# Minibinder substitutions against protein adenylyltransferase

The target is protein adenylyltransferase.

Target sequence: MNPLIVSREKKIEEFCKKWNVRELLVFGSALRADFRPESDIDIIVDFKPGSVHTLLHLAKMEEELERVFGRRIDLITRKAIEQSRNHIRKKTILSTMVPVYVA

Starting binder sequence: MARELVEEAKKALEEGDKIRFIEVLIEIGKSLEAMRLLAQNFEEMEEKNPERKDMLLLARAVKKAYLQGRAEQTIKELEGFLEKEKERVRRNQ

Structure prediction before any mutation:
Amino acid sequence: MNPLIVSREKKIEEFCKKWNVRELLVFGSALRADFRPESDIDIIVDFKPGSVHTLLHLAKMEEELERVFGRRIDLITRKAIEQSRNHIRKKTILSTMVPVYVA
Amino acid sequence: MARELVEEAKKALEEGDKIRFIEVLIEIGKSLEAMRLLAQNFEEMEEKNPERKDMLLLARAVKKAYLQGRAEQTIKELEGFLEKEKERVRRNQ
Repeated sequence: MNPLIVSREKKIEEFCKKWNVRELLVFGSALRADFRPESDIDIIVDFKPGSVHTLLHLAKMEEELERVFGRRIDLITRKAIEQSRNHIRKKTILSTMVPVYVA
Repeated sequence: MARELVEEAKKALEEGDKIRFIEVLIEIGKSLEAMRLLAQNFEEMEEKNPERKDMLLLARAVKKAYLQGRAEQTIKELEGFLEKEKERVRRNQ
């Protein structure tokens, strides 16, 4: 697991409890050897059933995660990925993503 | 047109003109080119206007709508915010 993620486990847990997150996952360059100090972290959020999140909630969550990790975050919901019409990207993400928090 | 919309958004942001900012964001949300350009400029906008947190949050939401393909839903939410802000300003006069 990327050390950046492991070192922030407590803050990630607090974030997920606050926002009713069932699972938080990482994909993209943060899982690869080509991860750079300036690279964005690609994060997928899967919410607990019955959670309702507005446009502003998602934007605020992304801002908070940027403070947790100290870098740019690209936050996407699992629902948005599963509804994507770019089937190649969808399959790649869903087959390579790694959980970093499970409720 | 996309560049002009994003420059108008930057100007409204600097001036703190929230109603104008939301109006421009709605127009930006109607064009993938404009949304992409907004997303490219978001970091600069945030760096230059750190005190405009509520307005920047709206711009971040449009950036996210572009990345997740939720432009129509985002436009509807922004239109709701616009009407609420217009009512707030009218009430406070």

All structures and outcomes here are computed rather than measured, so every statement about binding is a prediction drawn from a modelled interface.

## Binder helices 3 and 4

Round 1. Leu57, in the binder's helix 4, rests against the target's Leu56, Ala59 and Lys60. What does L57N do to the starting design?

Result: The predicted effect is strongly negative, and the start remains the working design. The variant cannot be placed on the target with confidence, so its contacts are unknown. A short, polar asparagine probably covers this patch less well than leucine.

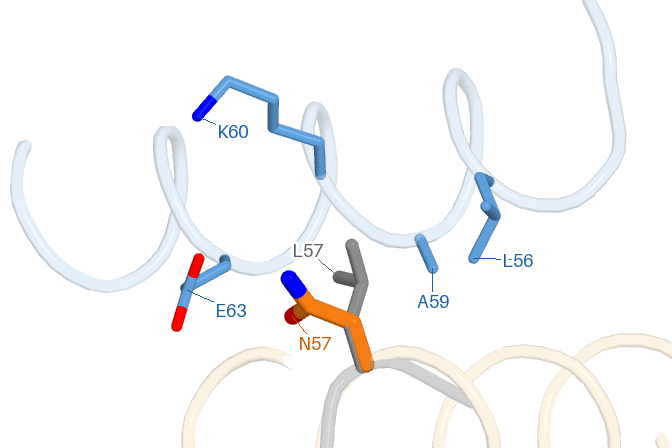
L57N, laid onto the earlier design's pose, with the old side chain in gray, the new one in orange and the target's Leu56, Ala59, Lys60 and Glu63 in blue. The close-ups each come from a single predicted structure, whose polar contacts are dashed; the discussion ignores those that don't recur across predictions.

Round 2. Glu43, in the binder's helix 3, only grazes the target's Arg72. How does E43N fare?

Result: The predicted effect is positive, and E43N enters the working design. Asn43 settles against the target's Arg72, while the binder's Lys64 trades packing on target Leu58 and Ala59 for a salt bridge to Asp74. Shedding a negative charge may help, since both proteins carry other acidic groups nearby.

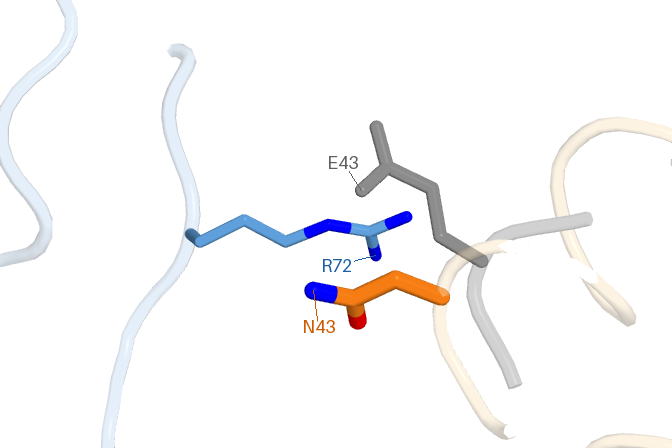
E43N beside the target's Arg72.

Round 3. With Asn43 in place, the binder's Leu57 still lies on the target's Leu56, Ala59 and Lys60. What does L57N do in this setting?

Result: Its predicted effect is negative, so leucine stays. Asn57 merely brushes those target residues and Glu63, and the binder's Lys64 loses its bridge to target Asp74. The faint contacts suggest that asparagine offers too little nonpolar surface here.

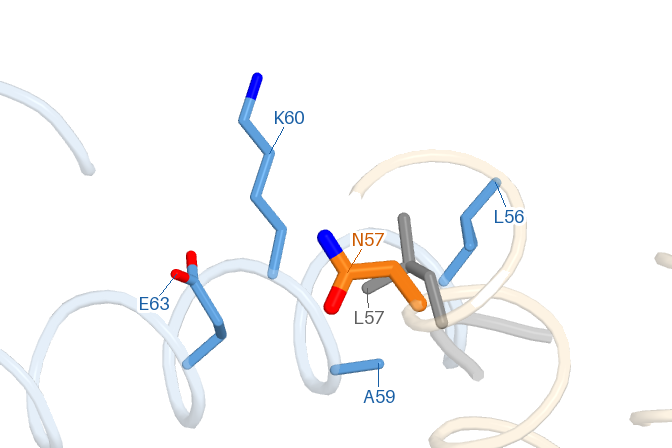
L57N with the target's Leu56, Ala59, Lys60 and Glu63.

## The target's strand and Leu55

Round 4. The binder's Lys64, in helix 4, forms salt bridges with the target's Glu62 and Asp74 and a hydrogen bond to its Leu75 backbone. Arg70, in a binder loop, leans on target Leu55. What follows from K64I/R70E?

Result: The pair has a large positive predicted effect and joins the working design. Ile64 packs against the target's Leu58, Ala59 and Glu62, while Glu70 hardly reaches Leu55. The binder's Lys63 takes over the bridge to target Asp74 and bonds to the Ile73 backbone, and binder Leu67 now touches Asp74. Isoleucine plausibly suits the nonpolar patch while the neighboring lysine serves the acids, but neither substitution is tested alone.

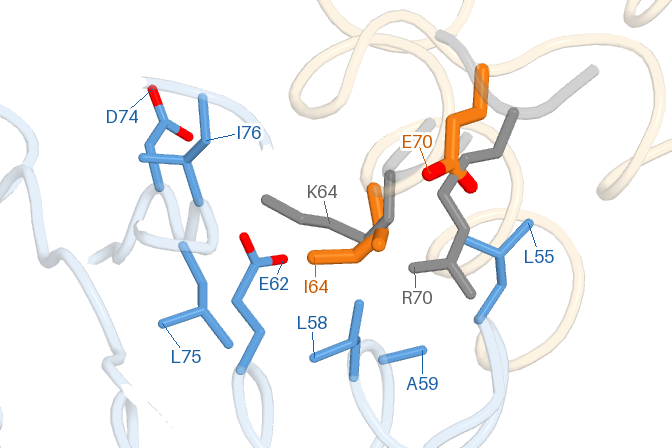
K64I/R70E with the target's Leu55, Leu58, Ala59, Glu62, Asp74 and Leu75.

Round 5. Lys63, in binder helix 4, pairs with the target's Glu62 and Asp74 and hydrogen-bonds to its Ile73 backbone. What is the effect of K63I?

Result: The predicted effect is strongly negative, and Lys63 is retained. Ile63 makes no lasting contact with the target, and the binder's Gln68 loses its bond to the target's Leu75 backbone. This site appears to need lysine's reach and charge, and isoleucine has neither.

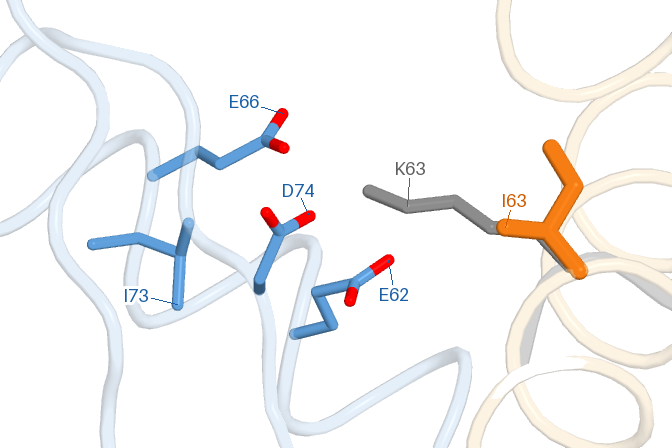
K63I with the target's Glu62, Glu66, Ile73 and Asp74.

Round 6. Gln68, in binder helix 4, hydrogen-bonds to the target's strand at Leu75 and Thr77 and touches Ile76 and Ala80. Thr74, in binder helix 5, sits on target Leu55. How does Q68N/T74I compare?

Result: Both substitutions are carried forward, because the predicted effect is positive. Asn68 keeps glutamine's contacts, Ile74 stays on target Leu55, and the binder's Glu70 now packs there too. The shorter amide may make the same bonds with less flexibility to lose, and isoleucine may match leucine better than threonine does. Their contributions cannot be separated.

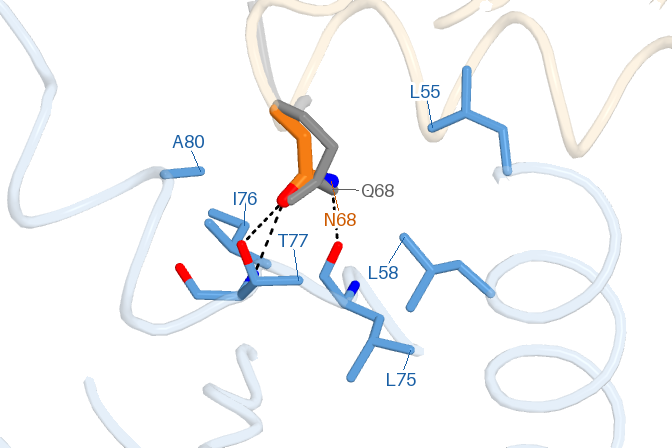
Q68N with the target's Leu75, Ile76, Thr77 and Ala80.

## The target's helix around Leu56

Round 7. The binder's Leu57 covers the target's Leu56, Ala59 and Lys60. What happens with an aromatic ring there, in L57F?

Result: The predicted effect is neutral, and the working design keeps leucine. Phe57 holds the same target partners and adds Glu63, but the binder's Glu77 loses contact with target Thr54 and its bond to the Leu55 backbone. The ring seems to fit, with gains and losses roughly cancelling.

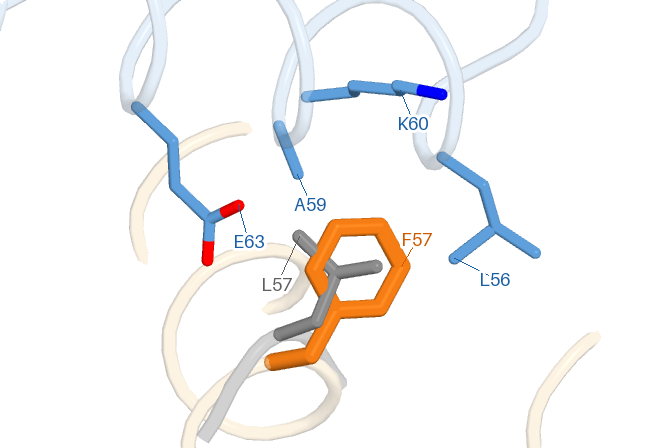
L57F with the target's Leu56, Ala59, Lys60 and Glu63.

Round 8. Glu47, in binder helix 3, forms a salt bridge with target Arg72, and Ala61, in binder helix 4, touches target Leu56. What does E47D/A61F do?

Result: A negative predicted effect rules the pair out. Asp47 preserves the bridge, and Phe61 contacts target Leu55 and Leu56. However, the binder's Ile74 leaves Leu55, and its Glu77 loses the bond to that residue's backbone. The ring may crowd helix 5 away, although a cost from E47D cannot be excluded.

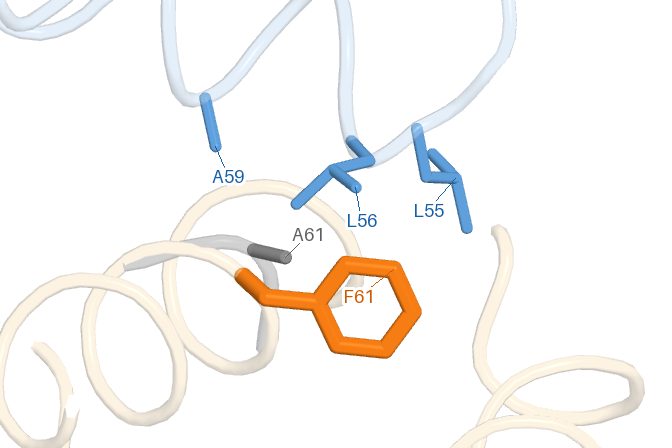
A61F with the target's Leu55, Leu56 and Ala59.

## Around the target's Arg72

Round 9. The binder's Asn43 hydrogen-bonds to target Arg72. Arg60, in binder helix 4, lies along the target's Ala59, Glu62 and Glu63 and forms salt bridges with Glu62 and Glu66. How does N43K/R60L fare?

Result: The predicted effect is negative, and neither substitution is kept. Leu60 maintains the packing without the bridges. Lys43 touches target Arg72 with no hydrogen bond, and the binder's Glu47 loses its bridge to that arginine. Lost charge pairing is a likely cause, and both substitutions could contribute.

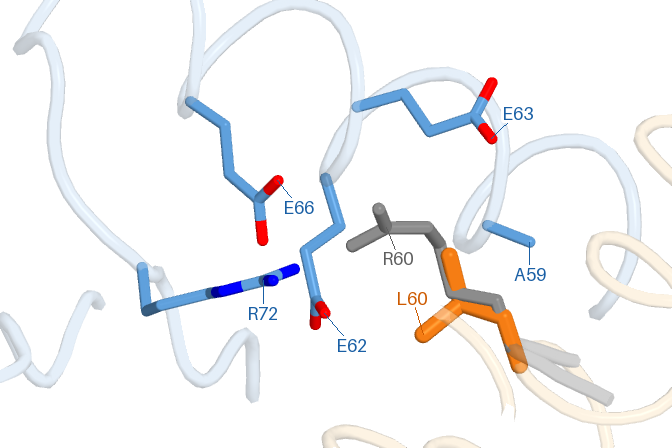
R60L with the target's Ala59, Glu62, Glu63, Glu66 and Arg72.

Round 10. The binder's Asn43 touches and bonds to target Arg72, while its Ile74 rests on target Leu55. What comes of N43R/I74Y?

Result: This pair is set aside, as its predicted effect is negative. Arg43 gains a salt bridge to the target's Glu66 and a bond to its Ile73 backbone, but sits close to the like charge of Arg72, which loses its bridge to binder Glu46. Tyr74 scarcely meets target Leu55. Repulsion, poorer packing or both may outweigh the new bonds.

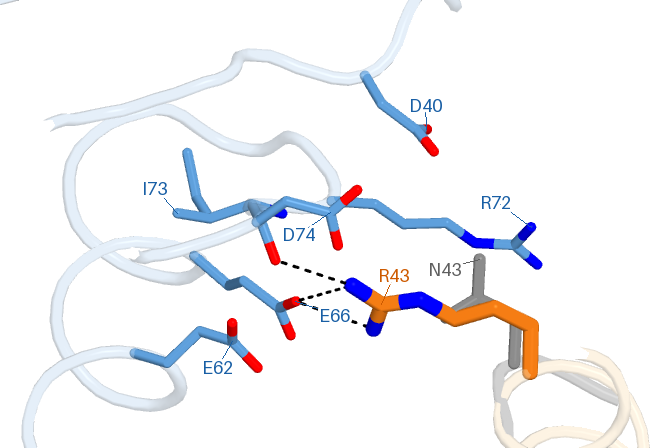
N43R with the target's Glu66, Arg72 and Ile73.

Round 11. The amide of binder Asn43 supplies a hydrogen bond to target Arg72. What does N43H do on its own?

Result: The predicted effect is neutral, so Asn43 stays. His43 lies against target Arg72 without the bond, and the binder's Glu46 and Glu47 lose their bridges to it. These polar contacts may be worth little, perhaps because water competes for them.

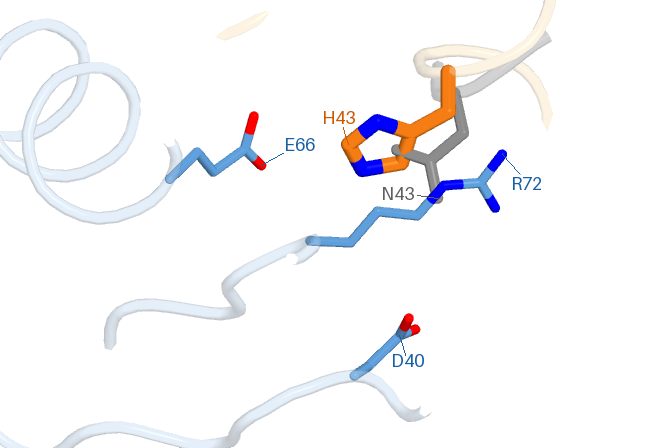
N43H with the target's Asp40, Glu66 and Arg72.

Round 12. The binder's Asn43 meets target Arg72, and Gln73, in binder helix 5, contacts target Leu55. What is the effect of N43G/Q73M?

Result: With a neutral predicted effect, the pair leaves the working design unchanged. Gly43 hydrogen-bonds to target Arg72 through its own backbone, and Met73 remains on Leu55. Unless the substitutions offset each other, binder position 43 seems to need no side chain, which suggests that E43N helps mainly by removing glutamate.

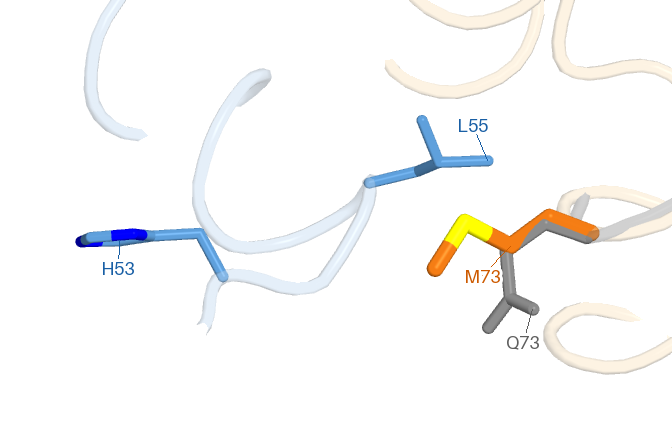
Q73M with the target's His53 and Leu55.

Round 13. Binder Asn43 and Gln73 still face target Arg72 and Leu55, respectively. How does N43H/Q73E compare?

Result: Again the predicted effect is neutral, and nothing is adopted. His43 touches target Arg72, and Glu73 keeps the contact with Leu55. Since N43H alone is also neutral, binder position 73 appears to tolerate a charge, perhaps because it meets the leucine through its carbon stem.

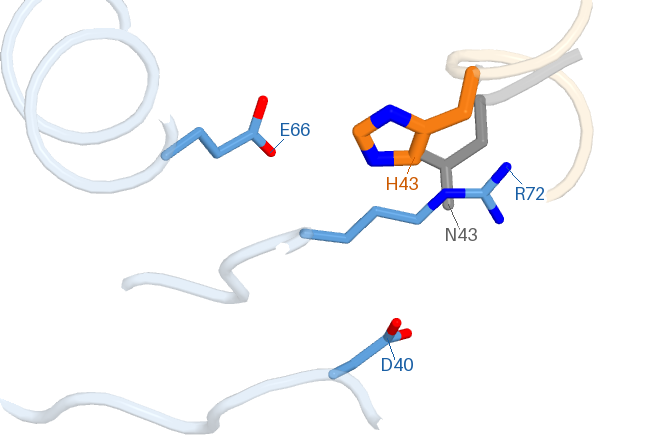
N43H, from N43H/Q73E, with the target's Asp40, Glu66 and Arg72.

## Binder helix 4 against the target's helix

Round 14. The small side chain of binder Ala61 sits against target Leu56. What does A61Y do?

Result: The predicted effect is large and negative, so alanine stays. Tyr61 reaches the target's Leu55 and Leu56, but binder Ile74 loses Leu55, and binder Leu57 and Arg60 lose packing on target Ala59 and Glu62, respectively. As with phenylalanine in round 8, a bulky ring probably wedges the surfaces apart, and here no second substitution clouds the comparison.

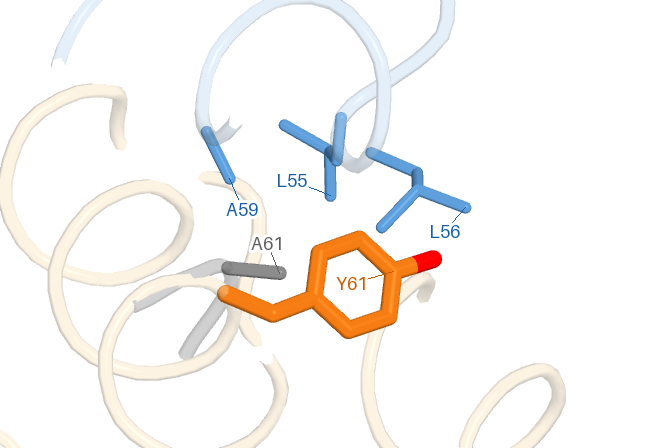
A61Y with the target's Leu55, Leu56 and Ala59.

Round 15. Glu46, in binder helix 3, pairs with target Arg72 but lies near the like charges of Glu63 and Glu66. Binder Arg60 bridges to target Glu62 and Glu66. What follows from E46Y/R60Y?

Result: The pair is dropped after a strongly negative predicted effect. Tyr46 rests on target Arg72, while Tyr60 touches target Glu62 and Glu63 and hydrogen-bonds to Glu66. Both positions lose their salt bridges, as does binder Glu47. Neutral rings seem a poor replacement for this charged network, even with some repulsion relieved.

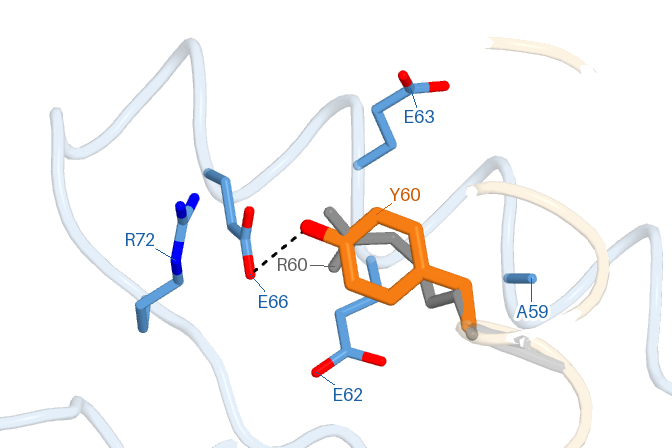
R60Y with the target's Ala59, Glu62, Glu63, Glu66 and Arg72.

Round 16. Binder Arg60 pairs with target Glu62 and Glu66, and Leu67, farther along helix 4, touches target Asp74. How does R60F/L67N fare?

Result: The predicted effect is strongly negative, and the working design stands. Phe60 packs along the target's Ala59, Glu62 and Glu63 without salt bridges, and Asn67 only skims target Ile76. Each replacement of Arg60 accompanies a decline, suggesting that its charge matters, though each comes with a second substitution.

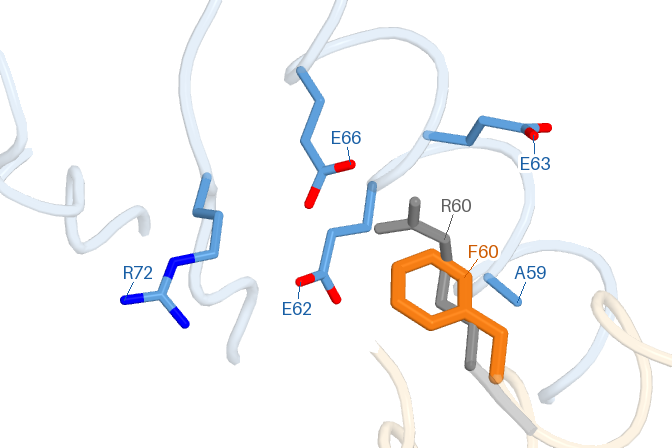
R60F with the target's Ala59, Glu62, Glu63, Glu66 and Arg72.

## Contacts at the target's Leu56 and Asp74

Round 17. Glu23, in binder helix 2, has no persistent target contact, while Phe81, in binder helix 5, lies on target Leu56. What does E23K/F81E do?

Result: The predicted effect is neutral, and neither is carried forward. Lys23 likewise finds no steady partner. Glu81 still contacts target Leu56, although binder Leu57 no longer does. An aromatic ring therefore seems dispensable at position 81.

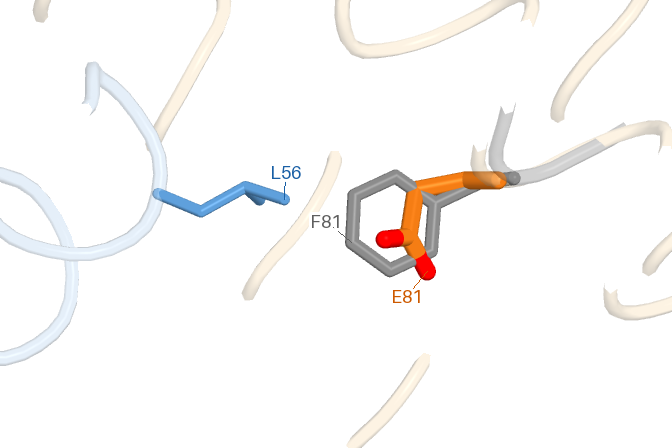
F81E beside the target's Leu56.

Round 18. Binder Leu57 spans the target's Leu56, Ala59 and Lys60. What is the effect of L57R?

Result: Leucine remains, since the predicted effect is neutral. Arg57 packs against target Lys60 despite their like charges and forms a salt bridge with Glu63, giving up Leu56 and Ala59. Its long carbon stem and new bridge may compensate in a way that short asparagine cannot.

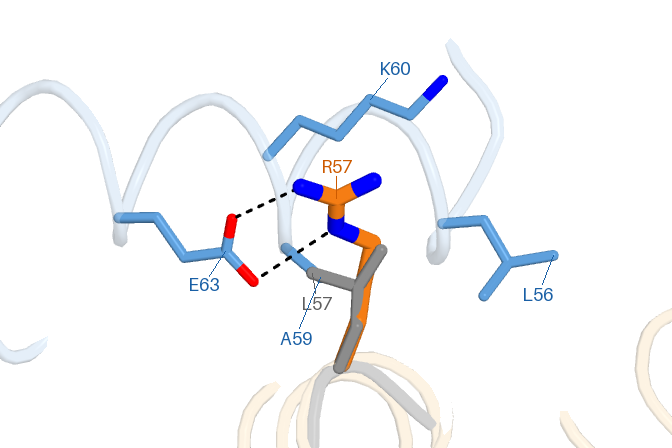
L57R with the target's Leu56, Ala59, Lys60 and Glu63.

Round 19. Binder Leu67 touches target Asp74. Glu77, in binder helix 5, contacts the target's Thr54 and Leu55 and hydrogen-bonds to the backbone of Leu55 and Leu56. What comes of L67D/E77W?

Result: The predicted effect is negative, so both are discarded. Asp67 brings a negative charge close to target Glu62 and Asp74. Trp77 touches target Leu56 but loses the backbone bonds, and binder Phe81 comes off Leu56. Either repulsion or the missing bonds at the start of the target's helix could be responsible.

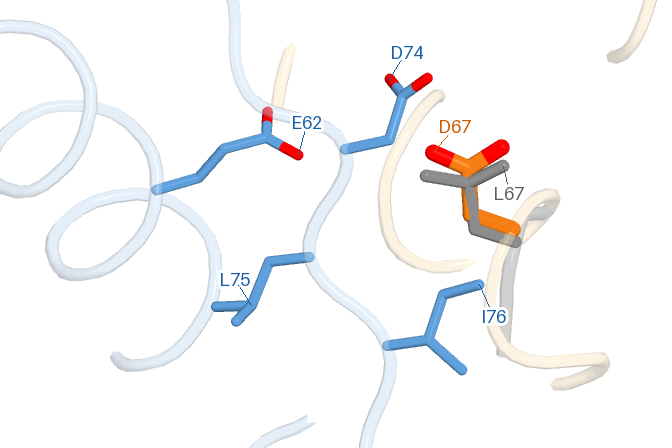
L67D with the target's Glu62, Asp74, Leu75 and Ile76.

## The whole interface

The best design is the working design from round 6, carrying E43N/K64I/Q68N/R70E/T74I. Relative to the start, the predicted effect is strongly positive, and the interface is modelled with confidence.

Final binder sequence: MARELVEEAKKALEEGDKIRFIEVLIEIGKSLEAMRLLAQNFNEMEEKNPERKDMLLLARAVKIAYLNGEAEQIIKELEGFLEKEKERVRRNQ

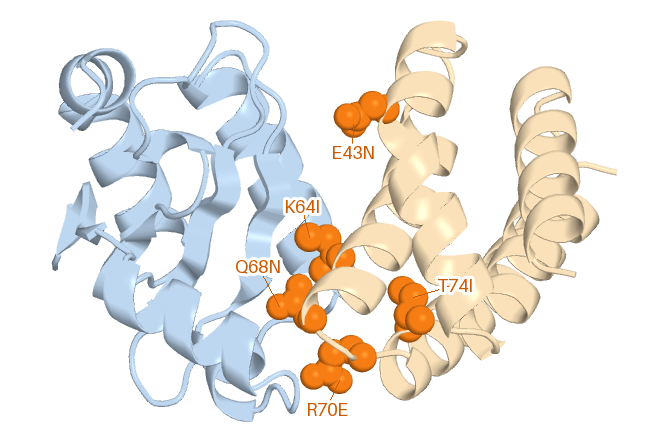
The whole final complex, with the target in pale blue, the binder in pale orange and the side chains that differ from the start as orange spheres.

The predictions favor a binder whose helix 4 matches both the acidic and the nonpolar parts of this target. Long, positive side chains at binder positions 60 and 63 pair with the target's Glu62, Glu66 and Asp74, with the clearest evidence for Lys63. Binder Ile64 covers target Leu58 and Ala59, and binder Ile74 meets Leu55, although each arrives in a paired substitution. Polar side chains at binder positions 68 and 77, here asparagine and glutamate, bond to the target's exposed backbone.

Binder position 61 is best kept small, while position 57 appears to need a sizeable side chain, with leucine, phenylalanine and arginine about equal. An uncharged residue is favored at 43, and positions 73 and 81 look tolerant. The predictions argue against aromatic rings at 61, asparagine at 57 and isoleucine at 63. Less certainly, because the evidence comes from pairs, they also discourage an uncharged residue at 60, a positive one at 43, a short polar or acidic one at 67, and large rings at 74 or 77.